The target is flavin reductase from Flavobacteriales.

Target sequence: MEQQDFRSICGQFATGITIITTTHNGKPYGFTANSFASVSLEPAIVLFCLKTASETNAVFQASKTFAVNILSEKQEAVSNAFASSKNSQEKRFEQVELLSSSAPVIKGGLGYLMGDIINYKVVGDHIVYFGKVMDGKRFEGNPLLYAKGGYQRLG

Starting binder sequence: MTFKEARENLHELFQNFFKELGGELLTKNEAKFLVNFFSFFAKELREAREAGEDEEEIQEEIERLEEVASQLEAYGVDPETAEELRAQLYQ

Structure prediction before any mutation:
């Protein structure tokens, strides 16, 4: 199967958009992911995936912590900023206000989950991380959606 | 978590990864992950030295990472890349 066909088919499956974040040596790191899923209710476990080529993998391995920031429909610019390989971590975080610097948690989303990375697996060209959720909060709003190669809205 | 405990966790990543390979060579993507991780760890050691941390402990970590560089080469990382990784330990 050609990569373009695979992406096109997978793109029919609408998802939300998250920013996955961590802190290392007092500095924030993050990336845009739609490859997020809830895995287990008890204990509460999620997964998220990051390309093996990303230098940010080492940061997650060192910190062993994560936050999942679920983006609202108003945060398309945030999604773009954290997805661009042209943006340093410093430039990415200039685009947001933080609710908490420890996780870090990005303000303006639909909610966040935070906790500890308990396992990982290199699968093809991505790392699958498994995170045990320790805390979280839900906020009001409509989600930023992604499908068919672009952002979508409810309704 | 202490700085020493963080370093021990980082070393365990390499050894657990090699153990799970079961004698197979690294894929290109696995190699990219481990090479980037090595470089991150080397940078952490340089920063620890600049911060005035125990030089004997830093030397022990350098020796461990020298062994890791050799293991990476044995598992399929090309010799030029392995040489570049070793050089990072002495920046």
């Amino acid at each position: 199967m050609e990569q373009q066909d695979f992406r096109s088919i997978c793109g029919q499956f609408a998802t939300g958009i998250t920013i996955i974040t961590t802190t290392h040596n007092g500095k924030p790191y993050g990336f845009t992911a739609n490859s997020f899923a809830s895995v287990s209710l008890e204990p509460a476990i999620v997964l998220f995936c990051l390309k093996t080529a990303s230098e940010t993998n080492a940061v997650f391995q060192a910190s062993k912590t994560f936050a999942v920031n679920i983006l609202s429909e108003k945060q398309e610019a945030v999604s773009n900023a954290f997805a661009s390989s042209k943006n340093s971590q410093e430039k990415r975080f200039e685009q947001v206000e933080l609710l908490s610097s420890s996780a870090p948690v990005i303000k303006g989303g639909l909610g966040y989950l935070m906790g500890d990375i308990i396992n990982y697996k290199v699968v093809g060209d991505h790392i699958v991380y498994f995170g045990k959720v320790m805390d979280g909060k839900r906020f009001e709003g409509n989600p930023l959606l992604y499908a068919k190669g672009g952002y979508q809205r409810l309704g | 978590m202490t700085f020493k405990e963080a370093r021990e966790n980082l070393h365990e990543l390499f050894q657990n990864f090699f153990k799970e390979l079961g004698g197979e060579l690294l894929t290109k993507n696995e190699a990219k992950f481990l090479v980037n991780f090595f470089s991150f760890f080397a940078k952490e050691l340089r920063e620890a030295r600049e911060a005035g941390e125990d030089e004997e402990e830093i030397q022990e970590e350098i020796e461990r990472l020298e062994e890791v560089a050799s293991q990476l080469e044995a598992y399929g990382v090309d010799p030029e890349t392995a040489e570049e990784l070793r050089a990072q330990l002495y920046q």

Every structure and binding outcome described here is computed rather than measured.

## Variant 1: M1Q

The mutation M1Q leaves predicted binding essentially unchanged. Binder position 1 lies in a loop at the start of the chain, where neither methionine nor glutamine keeps a stable contact with the target in these models. The template, meaning the best design so far, remains the starting sequence.

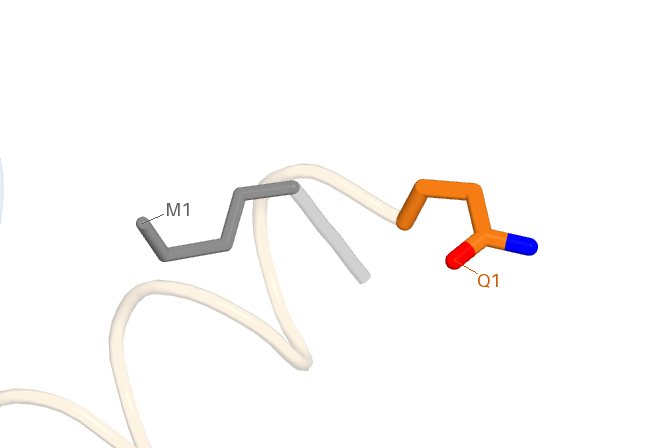
M1Q, with the old binder laid onto the new pose; close-ups show the old side chain in gray, the new in orange and target residues in blue, though none is near enough to appear here. In every panel, a dashed line is a polar contact in that particular model; the text goes by what most predictions agree on, which may be fewer bonds.

## Variant 2: F37L

With F37L in helix 2, the design is predicted to bind better. The phenylalanine rests against target A58 and Q61. In this model the leucine keeps only A58, while binder L10 gains contact with target Q61. A smaller hydrophobic side chain may let the binder settle more comfortably against the target helix. F37L enters the template.

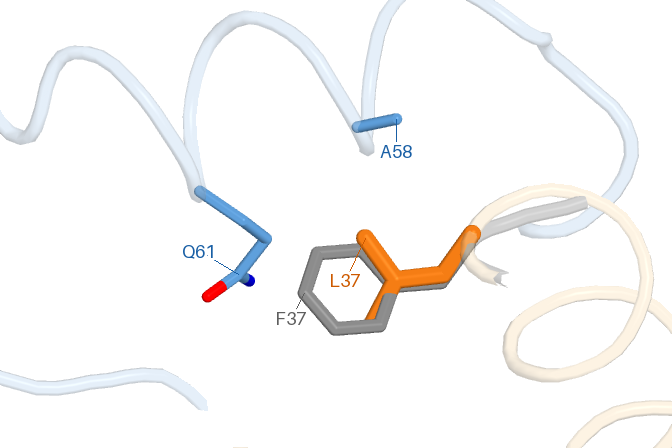
F37L beside target A58 and Q61.

## Variant 3: K32Q and F33G

Combining K32Q and F33G in helix 2 is computed to be highly unfavorable. Binder K32 only grazes target T52, but F33 packs against target N57, Q61, Y120, V122 and I127. The variant cannot be placed reliably on the target. Glycine removes the ring and tends to destabilize helices, making F33G the likelier cause, although the pairing does not isolate it. Neither mutation is kept.

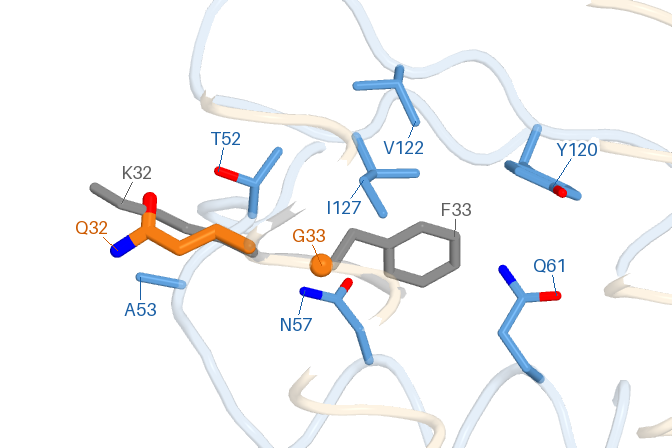
F33G and K32Q laid onto the earlier pose, with target T52, A53, N57, Q61, Y120, V122 and I127.

## Variant 4: F40M

F40M, also in helix 2, is expected to reduce affinity sharply. The template's phenylalanine covers target H24, A58, V59 and A62, and with methionine no convincing bound arrangement emerges. Both residues are hydrophobic, so this largely nonpolar patch seems to need the breadth and rigidity of a ring as well. The template retains F40.

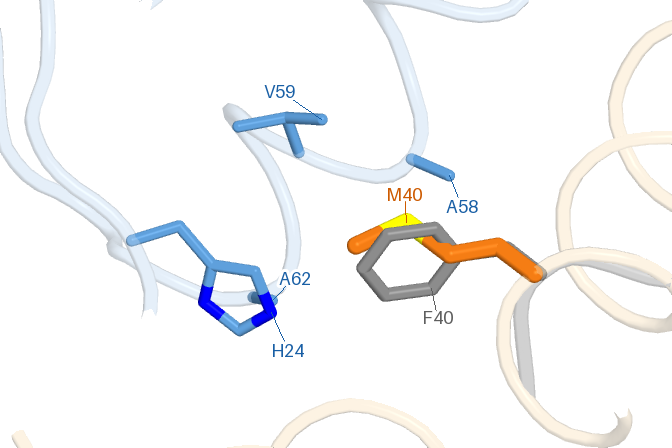
F40M with target H24, A58, V59 and A62.

## Variant 5: F33L and E44L

Predicted binding is much weaker when helix 2 carries F33L and E44L, and the binder's position becomes uncertain. Leucine offers less surface than the F33 ring for bridging the target's helix and strands. At binder position 44, it cannot make the glutamate's hydrogen bonds to target H24 and N25. Either loss could matter, and the template is unchanged.

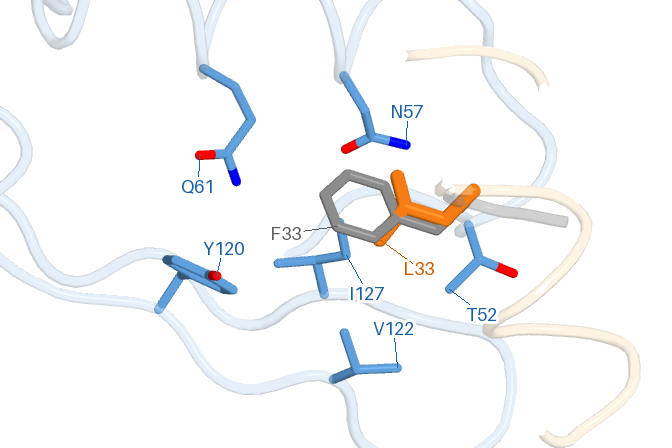
F33L among target T52, N57, Q61, Y120, V122 and I127.

## Variant 6: L10Y and N36M

The variant with L10Y in helix 1 and N36M in helix 2 is predicted to bind worse. Binder L10 touches target Q61 and A62, whereas tyrosine finds no lasting partner. Binder M36 lies against target E55 and A58 but gives up the asparagine's hydrogen bond to the backbone of target A53.

Elsewhere, binder L37 regains target Q61, while binder N29 and F40 lose target T52 and A62, respectively. The new packing apparently fails to cover the losses, and both mutations are dropped.

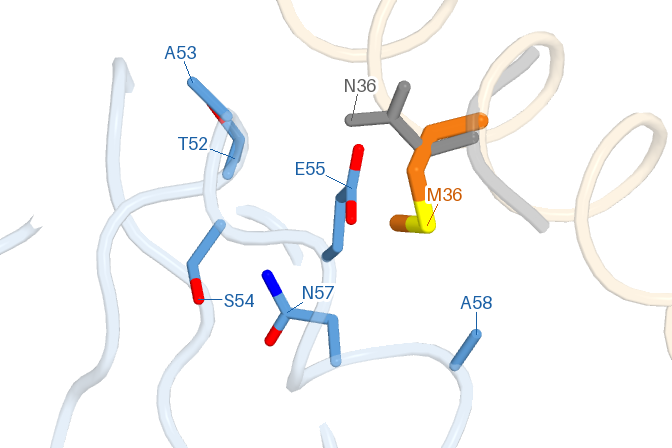
N36M with target T52, A53, S54, E55, N57 and A58.

## Variant 7: L13Y and E30G

Together, L13Y and E30G are expected to reduce affinity greatly. In the template, L13 in helix 1 meets target Q61 and Y120, and E30 in helix 2 leans on target V122. The variant yields no dependable complex. Tyrosine may crowd the interface, and glycine may cost both packing and helix stability, but these effects cannot be separated here. The template stands.

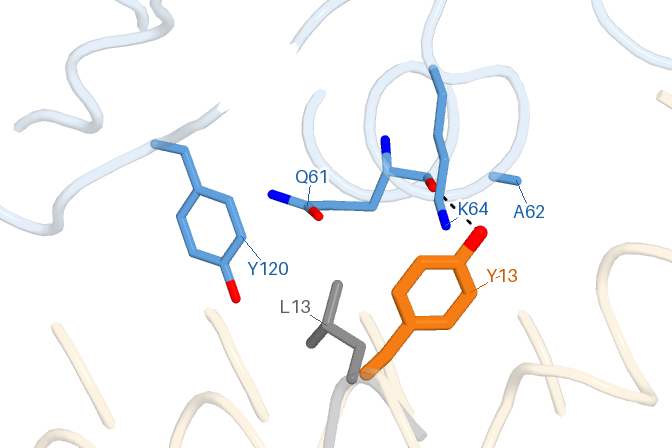
L13Y near target Q61, A62, K64 and Y120.

## Variant 8: F33I

On its own, F33I makes predicted binding far weaker. The binder no longer has a well-defined placement, and this time position 33 alone is responsible. Isoleucine is hydrophobic, but it is shorter and branches near the backbone. It probably cannot reach from target N57 and Q61 across to Y120, V122 and I127 as the flat ring does. F33 stays in the template.

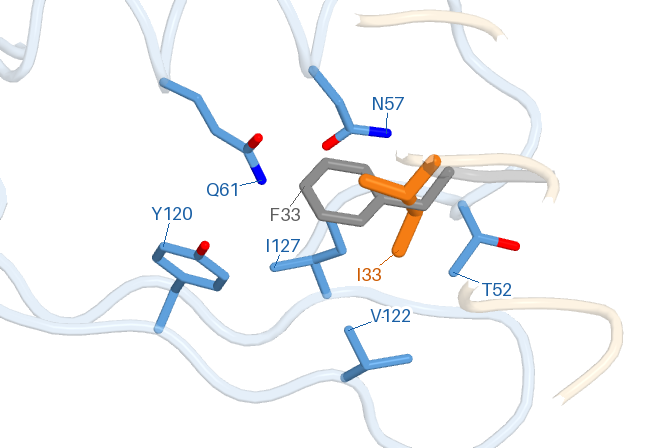
F33I among target T52, N57, Q61, Y120, V122 and I127.

## Variant 9: L13V

With L13V in helix 1, the design is predicted to bind much more tightly. Valine keeps the leucine's contact with target Q61 and gives up Y120. Meanwhile, binder A6 and N9 come to rest on target A62, and N9 forms a hydrogen bond to that residue's backbone.

The shorter side chain plausibly lets helix 1 approach more closely, so the benefit appears at neighboring positions. L13V joins F37L in the template.

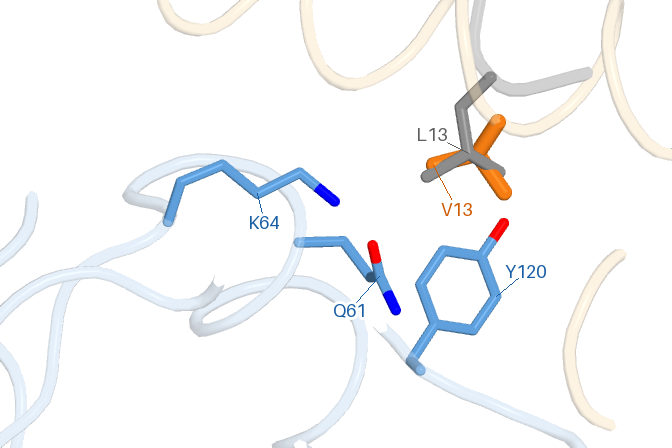
L13V with target Q61, K64 and Y120.

## Variant 10: L10F and E30D

The pair L10F and E30D is computed to be strongly unfavorable. At binder position 10, phenylalanine keeps target A62 but loses Q61. At position 30, aspartate is a methylene shorter than glutamate and scarcely reaches target V122. Binder N9 also stops packing against target A62. Extra bulk on one helix and reduced reach on the other may both contribute, and neither mutation is carried forward.

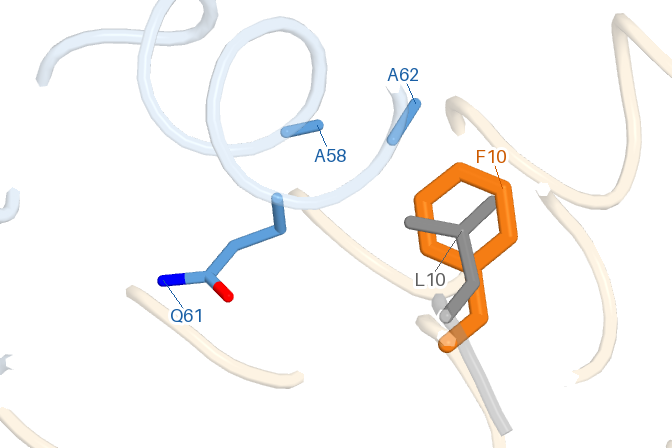
L10F beside target A58, Q61 and A62.

## Variant 11: N9T and K32L

Predicted binding is weaker with N9T and K32L. Threonine at binder position 9 still touches target K64, but loses both the packing and the backbone hydrogen bond at A62. Binder K32 lies against target A53 in the current template, while leucine merely brushes T52.

Binder N29 gains a hydrogen bond to target T52, but binder M1, L37 and E44 lose their packing against target S63, Q61 and H24, respectively. Such scattered changes suggest a shift in how the binder sits. The template is retained.

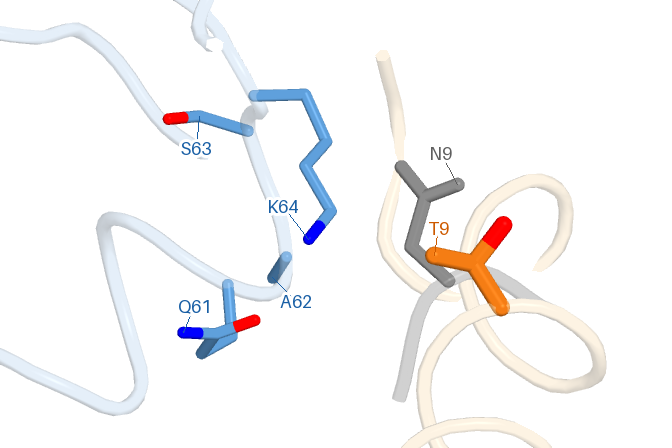
N9T with target Q61, A62, S63 and K64.

## Variant 12: L10Y and L37V

A binder carrying L10Y and L37V is predicted to bind more weakly. Both template leucines touch target Q61, and neither replacement does: Y10 keeps only target A62, and V37 only target A58. Binder F33 picks up target Y120, evidently without making up the difference. Leucine's shape may suit both approaches to Q61, though the mutations are not tested separately. Both leucines stay.

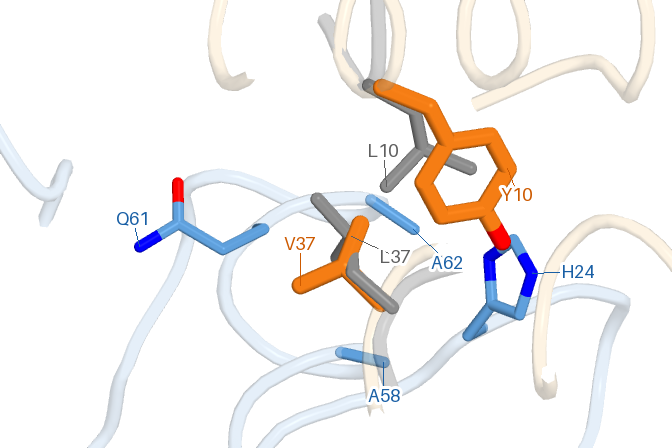
L10Y and L37V with target H24, A58, Q61 and A62.

## Variant 13: N9R and N29Q

Introducing N9R and N29Q is expected to reduce affinity. Binder R9 hydrogen bonds to the backbones of target A62 and S63 and touches K64, but lacks the asparagine's packing against A62. In helix 2, Q29 stays against target G124 and D125, trading a hydrogen bond to the G124 backbone for one to T52.

The contacts do not clearly explain the result, although longer, more flexible side chains generally cost more to hold in place. Neither mutation is adopted.

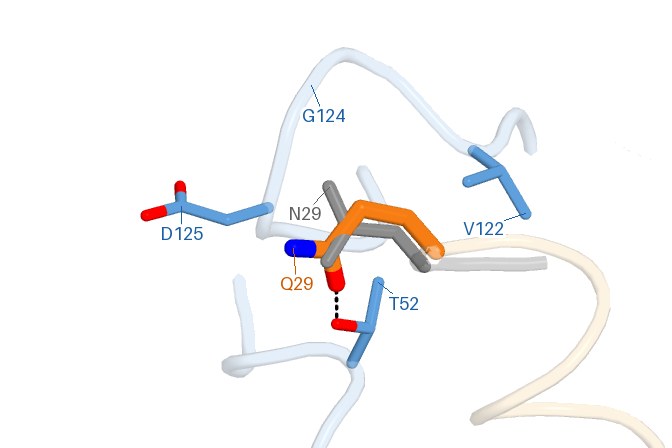
N29Q near target T52, V122, G124 and D125.

## Variant 14: F17M and K32E

F17M with K32E is expected to enhance affinity. In helix 1, methionine keeps the phenylalanine's contact with target V122 and lets go of Y120. Where binder K32 simply rests on target A53, glutamate packs against both T52 and A53, hydrogen bonding to T52 and to the A53 backbone.

A carboxylate can accept hydrogen bonds that lysine cannot, which may suit this target loop, but F17M could also contribute. Both mutations pass into the template.

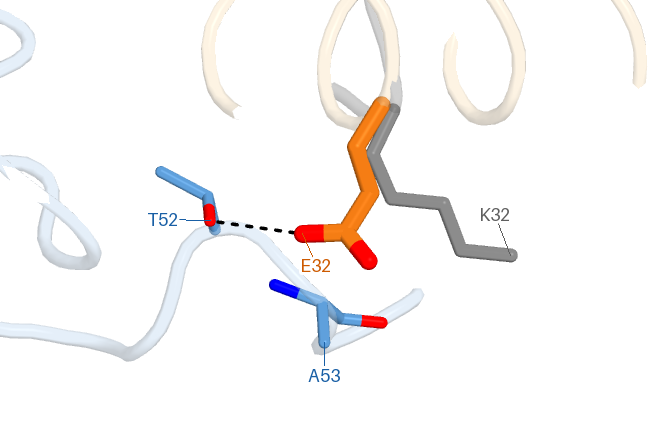
K32E beside target T52 and A53.

## Variant 15: V13Y

V13Y is computed to be very unfavorable. Valine sits against target Q61, which the much larger tyrosine hardly touches. Binder M1 loses target S63, binder A6 loses target A62, and binder N9 loses its hydrogen bond to the A62 backbone. This largely undoes the contacts gained with L13V, supporting the idea that bulk here holds helix 1 away from the target. The template keeps V13.

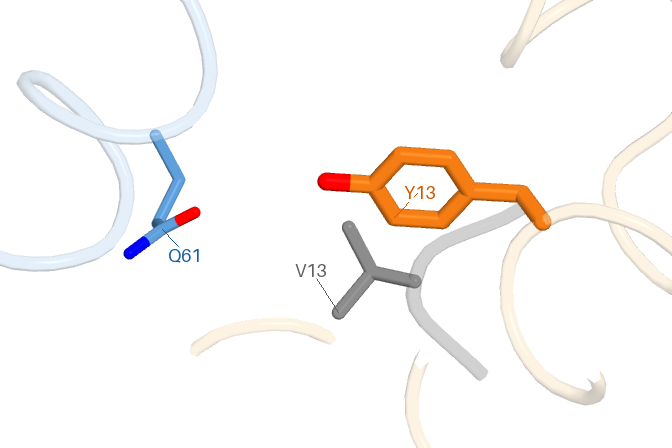
V13Y and target Q61, with the old binder laid onto the new pose.

## Variant 16: N29S and E32W

With N29S and E32W, the design is predicted to bind worse. Serine preserves the contact with target T52 and the hydrogen bond to the G124 backbone, but no longer packs against G124 or D125. Tryptophan makes no persistent contact, forfeiting the glutamate's interactions with target T52 and A53. A new salt bridge between binder E20 and target K121 appears insufficient to compensate. Both mutations are set aside.

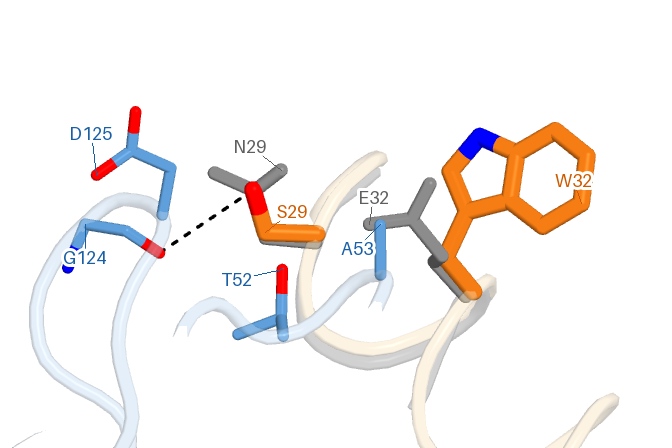
N29S and E32W with target T52, A53, G124 and D125.

## Variant 17: F3P and N29Y

Predicted binding is stronger with F3P and N29Y. Binder F3, at the start of helix 1, lies against target N25, which proline only skims. Binder Y29 keeps the asparagine's packing against target T52, G124 and D125 without its backbone hydrogen bond, and binder F40 loses target H24.

These contacts do not account for the gain. The tyrosine ring may cover the target loops more fully, and proline is often well tolerated at a helix start, but neither mutation can be credited alone. Both are kept.

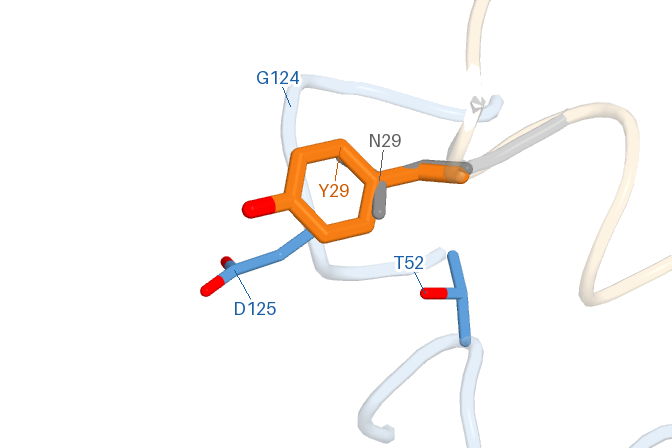
N29Y with target T52, G124 and D125.

## The final design

Variant 17 is the best of the series and is predicted to bind far better than the starting design. It carries F3P, L13V, F17M, N29Y, K32E and F37L.

Final binder sequence: MTPKEARENLHEVFQNMFKELGGELLTKYEAEFLVNLFSFFAKELREAREAGEDEEEIQEEIERLEEVASQLEAYGVDPETAEELRAQLYQ

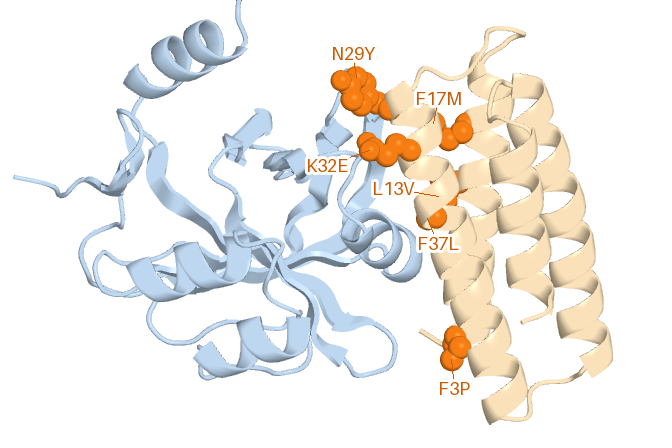
The whole final complex, with the target in pale blue, the binder in pale orange and side chains that differ from the start as orange spheres.

## What this target wants from a binder

The predictions favor phenylalanine at binder positions 33 and 40 in helix 2. F33 spans target N57, Q61, V122 and I127, while F40 covers target A58, V59 and A62. Even the hydrophobic replacements F33I and F40M are computed to be very costly. Between the rings, position 37 does better with leucine than with phenylalanine.

On helix 1, the models favor a compact side chain at position 13, facing target Q61. Valine ranks well above leucine and tyrosine, probably because it lets binder A6 and N9 reach target A62. The best design also has leucine at position 10, and methionine at 17 and glutamate at 30 against target V122.

Around this core, the favored designs offer polar groups to the target. Binder N9 and N36 hydrogen bond to the backbones of target A62 and A53, respectively, binder E32 to target T52 and A53, and binder E44 to target H24 and N25. Binder Y29 adds packing against target T52, G124 and D125. Support for these choices, as for positions 10, 17 and 30, comes from paired mutations and is less certain.

The predictions argue most clearly against removing the rings at binder positions 33 and 40 or adding bulk at 13. More tentatively, they disfavor an aromatic residue at 10, a shorter side chain at 30, and hydrophobic replacements at 32, 36 and 44.